# Substitutions in a nanobody against a bacterial carboxypeptidase regulatory-like domain-containing protein

The target was a carboxypeptidase regulatory-like domain-containing protein from bacteria.

Target sequence: MRIFSLLVVLLLASFGCDSGPKLYDISGKVSFDGVPVAKGDITLRPEKTSTAPQGAMIKDGSFQMKANEGKYKVEIISTRLVPGKKGPMGEDAIEEFIPEKYNTKTTLSAEVKTTGKNELLFELTSKK

Starting nanobody, numbered sequentially along the chain: EVQLAESGGGLVEPGGSLRLSCAASGRISGFRKVGWGRQAPGKQRELVATITSEGVIFYVDSVKGRFTISRDNAKNTVYLQMNSLKPEDTAVYYCNAITPPVGGIAYESWGQGTQVTVSS

In silico complex, binder last:
Amino acid sequence: MRIFSLLVVLLLASFGCDSGPKLYDISGKVSFDGVPVAKGDITLRPEKTSTAPQGAMIKDGSFQMKANEGKYKVEIISTRLVPGKKGPMGEDAIEEFIPEKYNTKTTLSAEVKTTGKNELLFELTSKK
Amino acid sequence: EVQLAESGGGLVEPGGSLRLSCAASGRISGFRKVGWGRQAPGKQRELVATITSEGVIFYVDSVKGRFTISRDNAKNTVYLQMNSLKPEDTAVYYCNAITPPVGGIAYESWGQGTQVTVSS
């Protein structure tokens, strides 16, 4: 028993890394009533449930992320401070001000493509 | 009514590792978002890593591939595994949580912080 598991490890290590699905770069902009969303979260939820949701933070109206190719429902959340309101332990009170039609009941969608640039634009409004 | 207590900070050499823990007084499984921020000397606090109630994880680019956020809902604890630490990671690290909204209102809490120092 002079040759063992070390040889097997060398033979197997080289070929496992290339089978993962490709991720594509996405960039985009988000505004609400014409104002860039200063801070928020964007989630791309695959229309097929075989992959996990992907997401990014929105900063100063922009976001960057990676995702698999395909079609997504898009959910956008942003918060703002509620002036003069604190929780029992002095926590800041914040409100979620993006309408449900852009998150829990989203009407937003996106498609991530394998060619060209994936540049998304979301111009959200408070109007119904 | 959320209290956050960080632990696991310390002094470490470049390339070293630390694991931060954040104990929450409330049930973290229902939180909108939990995570970690940091504040380096002379800088504003920045979010570093977050995990949403939907399980979406975010990292700032400077820590991607080096830091791993996780949570244990049974223990009401959030973790930050920090590997390959660099001097620029030196900061006070704060646990952060956003409660589930009720009537559109949520609360954002920060812990007291734990110092992480990376120096030779």

Nothing here was measured: the structures were predicted, and each effect came from comparing computed assessments of the interface.

Step 1. Y107D, in the nanobody's CDR3, was computed to be strongly unfavorable. The tyrosine had rested against target K86, G87, E91 and A93, and with aspartate there the nanobody could not be placed reliably. Losing the ring and bringing a negative charge near target E91 could both have contributed.

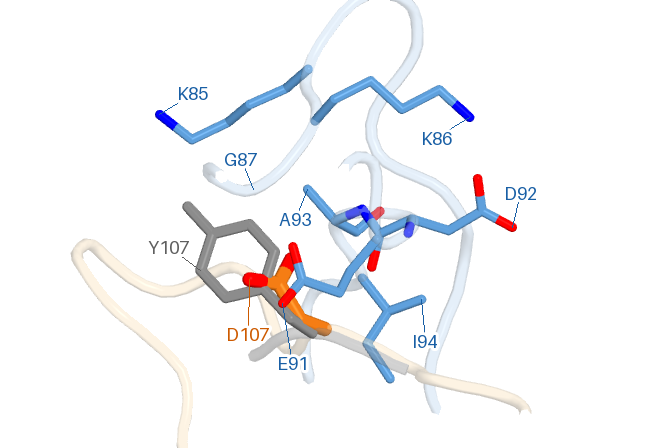
Y107D laid onto the parent's pose, with the old side chain gray, the new one orange, and target residues including K86, G87, E91 and A93 blue. These views use one predicted model apiece and draw its polar contacts as dashes; the text follows the consensus of the predictions, so the two can differ.

Step 2. Y107A also came out far behind the starting design in the prediction, with no dependable binding mode. Alanine adds no charge, so removing the tyrosine's broad contact with the target was apparently damaging enough by itself.

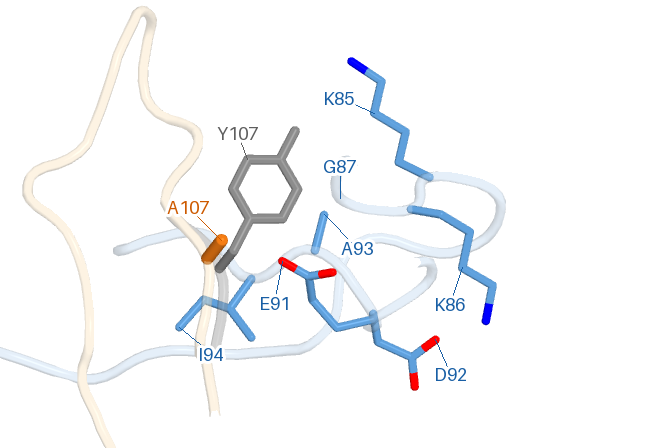
Y107A beside target K86, G87, E91 and A93.

Step 3. Y107Q was predicted to destabilize the complex severely, and the docking was again uncertain. Glutamine offers length and hydrogen-bonding groups, but probably could not replace a flat ring against the target loop at K86 and G87.

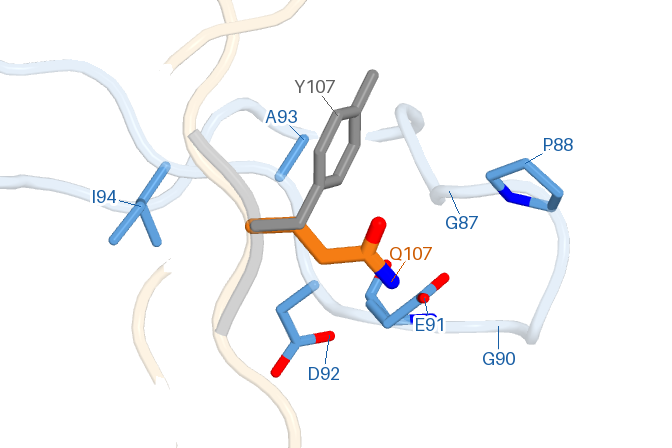
Y107Q overlaid on the parent's pose, near target G87, P88, E91 and A93.

Step 4. A106G, in CDR3, was computed to be favorable, and this variant became the parent. Alanine had touched target I94 and made a backbone-to-backbone hydrogen bond with it, and glycine kept only the bond. Elsewhere, nanobody F58 gained contact with target D41, and nanobody E108 settled against target I94, though it also approached the like charge of target D92. Removing the methyl may have let CDR3 seat better along this target strand.

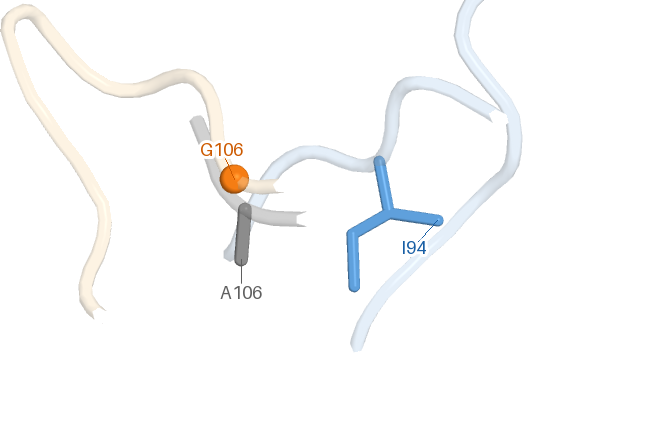
A106G next to target I94.

Step 5. V56I, in CDR2, was expected to hurt and was not kept. In the parent, valine touched target P53, while isoleucine reached G55 as well. Nanobody F58, however, lost its contacts with target D41, G55 and A56, suggesting that the added bulk displaced a more useful neighbor.

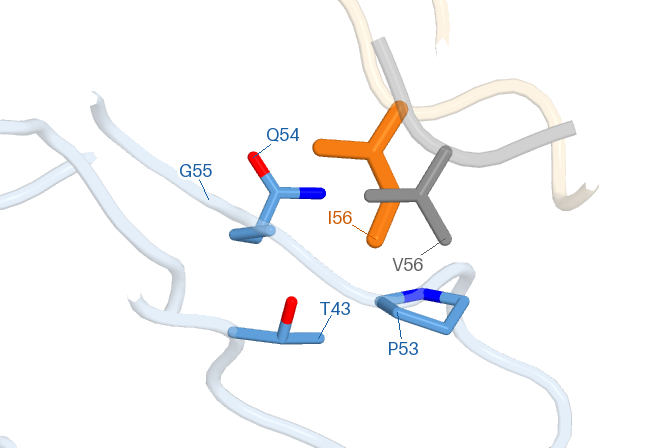
V56I with target T43, P53, Q54 and G55.

Step 6. Y107Q, now made alongside G106, fell far behind the parent in the prediction. Tyrosine had still been lying against target K86, G87, E91 and A93, and without it no reliable complex emerged. The adjacent glycine evidently had not made it dispensable.

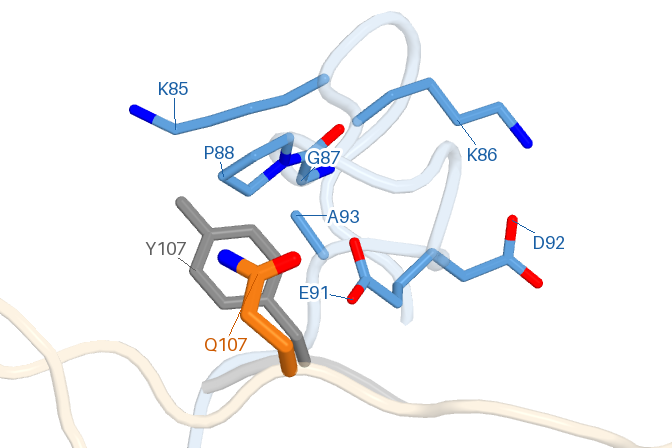
Y107Q laid onto the G106 parent's pose, near target K86, G87, E91 and A93.

Step 7. R32A, in CDR1, was predicted to stabilize the complex and was carried forward with A106G. Arginine had formed a salt bridge with target E96, whereas alanine made no persistent contact, so the contacts do not explain the gain. One possibility is that the bridge did not repay the cost of ordering and desolvating a long, charged side chain.

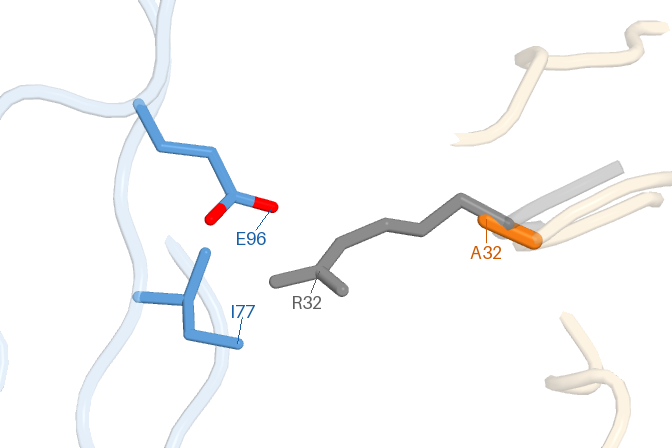
R32A with target I77 and E96.

Step 8. F58Y, in CDR2, was expected to hurt badly. Phenylalanine lay across target strand residues D41, G55, A56 and M57; tyrosine kept all of these contacts and added a hydrogen bond to target T43. The contacts alone do not account for the loss, though the hydroxyl may have been costly to bury in a site already fitted to the plain ring.

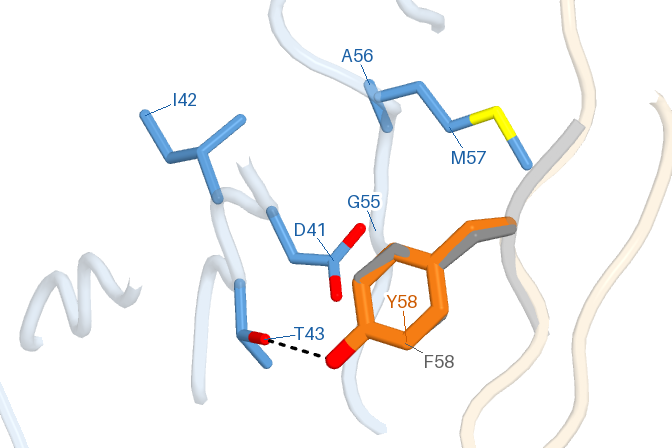
F58Y among target D41, T43, G55, A56 and M57.

Step 9. Y59W, the next CDR2 position, came out behind in the prediction. Both rings only grazed target M57, so the larger one gained nothing there. Meanwhile, nanobody framework residue K64 lost its hydrogen bond to the backbone of target Q64, perhaps because accommodating the indole shifted the nearby framework.

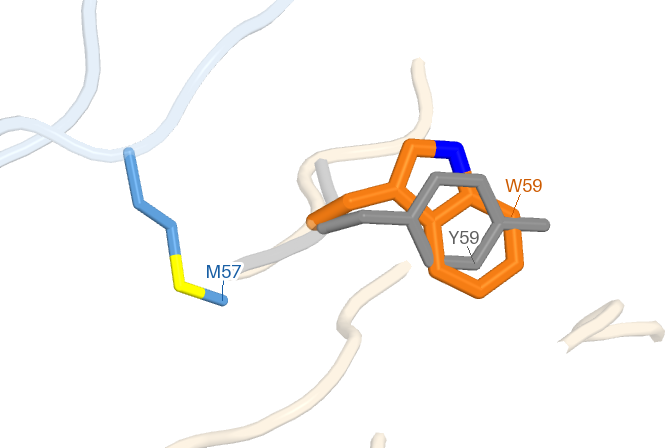
Y59W beside target M57.

Step 10. F58N was computed to be highly unfavorable. Asparagine stayed against target G55, A56 and M57, and formed hydrogen bonds to D41 and the A56 backbone. As with tyrosine, new polar bonds came with a poorer result, which suggests that this patch prefers a wholly nonpolar partner.

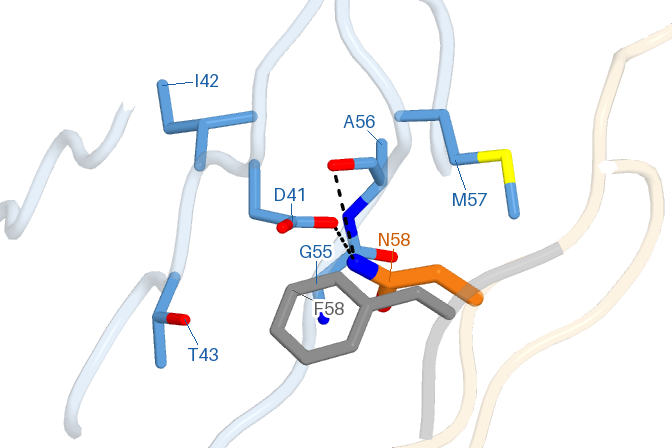
F58N with target D41, G55, A56 and M57.

Step 11. G106D was predicted to destabilize the complex greatly. Glycine had paired its backbone with that of target I94, but with aspartate the nanobody's placement became doubtful. Since glycine had also outperformed alanine, there may be little room here, and an acid would face the further difficulty of target E96 nearby.

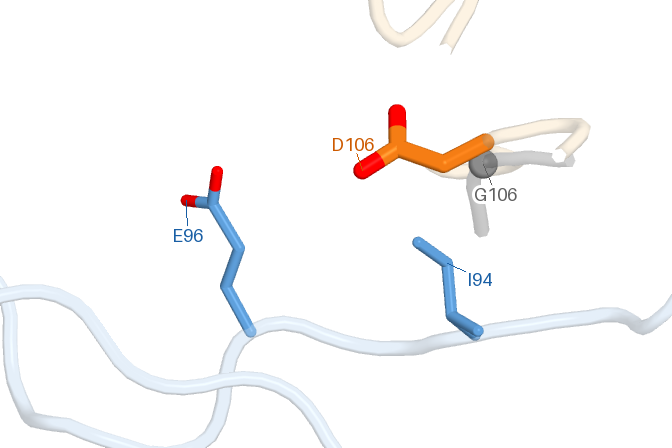
G106D superimposed on the parent's pose, with target I94 and E96.

Step 12. Y107T trailed the parent by a wide margin in the prediction and gave no trustworthy arrangement of the chains. Threonine retains a hydroxyl, but its short, branched side chain presumably could not span the surface from target K86 and G87 to E91 and A93.

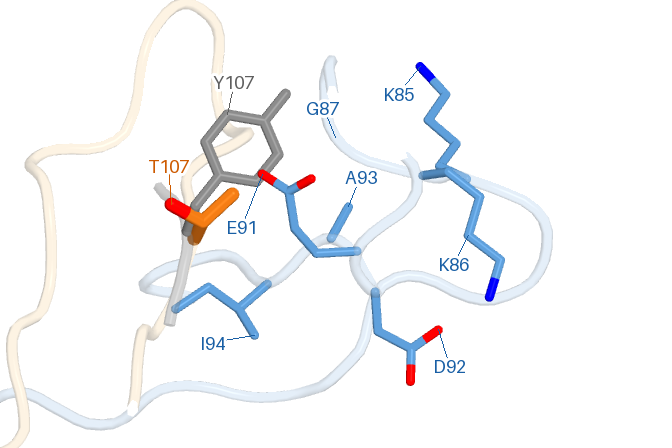
Y107T near target K86, G87, E91 and A93.

Step 13. Y107H was expected to hurt severely, and it too left the docking unresolved. Histidine is flat and aromatic, yet smaller and more polar than tyrosine. Aromatic character alone therefore seemed insufficient to hold this part of the target.

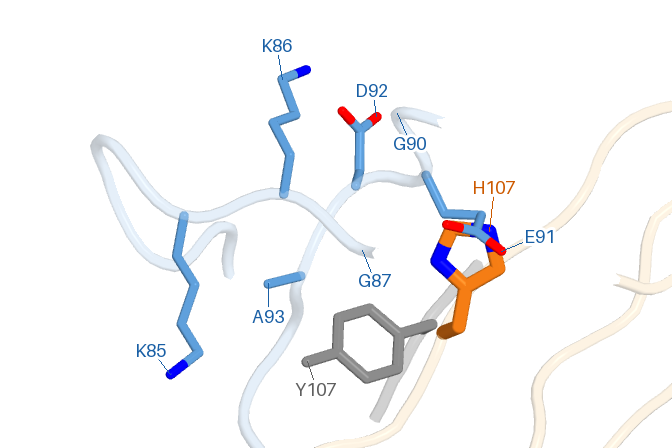
Y107H placed on the parent's pose, beside target K86, G87, E91 and A93.

Step 14. T50Y, in CDR2, came out about level in the prediction, and the parent was retained. Threonine had only brushed target M57, whereas tyrosine lay against M57 and D41 and hydrogen-bonded to the latter. At the same time, nanobody E46 lost its salt bridge to target K59, and nanobody L47 lost contact with target M57. The gains and losses plausibly cancelled.

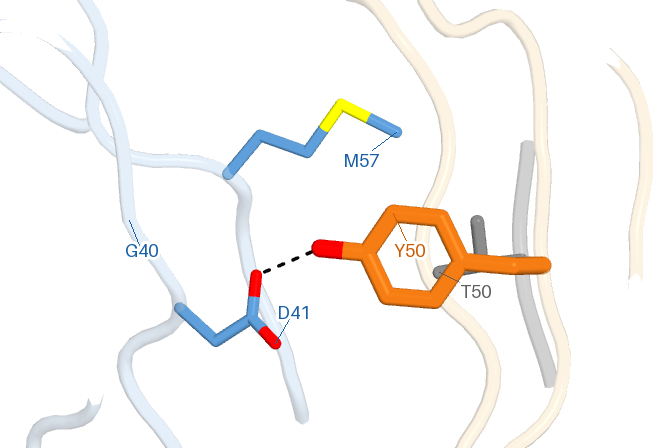
T50Y with target G40, D41 and M57.

Step 15. F58K was computed to be very unfavorable. Lysine touched the same target residues as phenylalanine, adding a salt bridge to D41 and a hydrogen bond to T43. Even a complementary charge apparently could not make up for a rigid, nonpolar ring lying over target G55, A56 and M57.

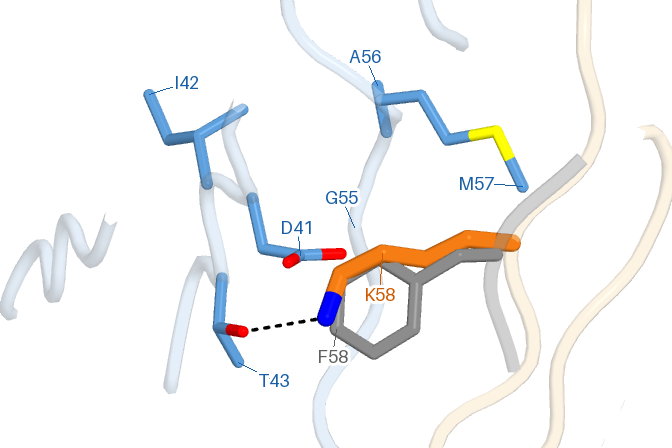
F58K among target D41, T43, G55, A56 and M57.

Step 16. With Y107R, the complex was predicted to be greatly destabilized. Arginine might in principle have paired with target E91, which the tyrosine touched, but no convincing binding mode appeared. With both charges faring poorly here, the tyrosine's size and shape looked like the deciding features.

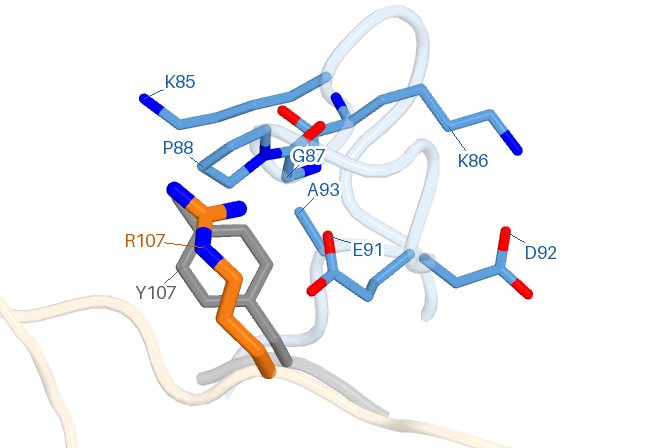
Y107R overlaid on the parent's pose, near target K86, G87, E91 and D92.

Step 17. S109R, in CDR3, was expected to help and was kept. Serine had scarcely reached target E91, while arginine lay against it and formed a salt bridge. The gain probably came from engaging this acidic loop residue while leaving nanobody Y107 and the CDR3 backbone pairing in place.

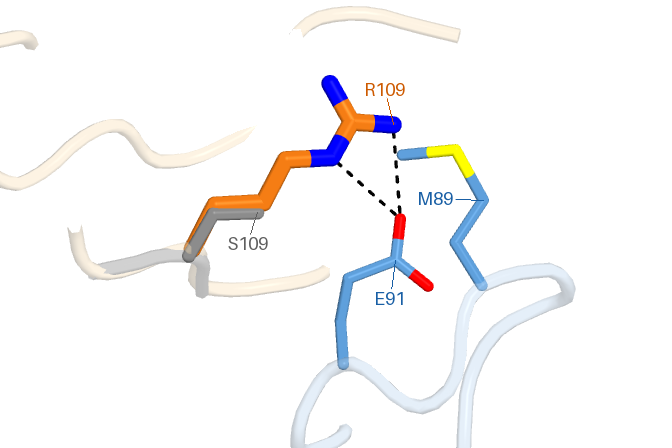
S109R with target M89 and E91.

The best design combined A106G, R32A and S109R. It came out far ahead of the starting nanobody in the prediction, with a confidently modelled interface.

Final sequence: EVQLAESGGGLVEPGGSLRLSCAASGRISGFAKVGWGRQAPGKQRELVATITSEGVIFYVDSVKGRFTISRDNAKNTVYLQMNSLKPEDTAVYYCNAITPPVGGIGYERWGQGTQVTVSS

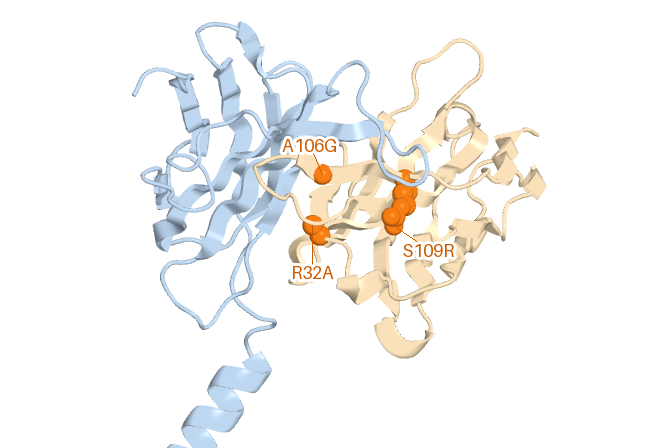
The whole final complex, with the target pale blue, the nanobody pale orange, and the side chains changed by R32A, A106G and S109R as orange spheres.

Against this target, the predictions favor a CDR3 that runs along the strand from D92 to E96, with nanobody G104, G106 and E108 making backbone hydrogen bonds to target E96, I94 and D92, respectively. Position 106 did best as glycine and very poorly as aspartate. Position 107 called for tyrosine against target K86, G87, E91 and A93: every replacement tried undermined the modelled complex, although phenylalanine and tryptophan were not tested. In CDR2, the predictions favor phenylalanine at 58 over target D41, G55, A56 and M57, with valine at 56 against target P53.

Charged partners complete the modelled interface. Arginine at 109 was favored opposite target E91, and nanobody K33, E46 and E54, which were never varied, paired with target D41, K59 and R45, respectively. Not every salt bridge was worth keeping, since position 32 did better as alanine. The predictions argue against added bulk at 56 or 59, and strongly against polar or charged groups at 58, even when they form new bonds to the target.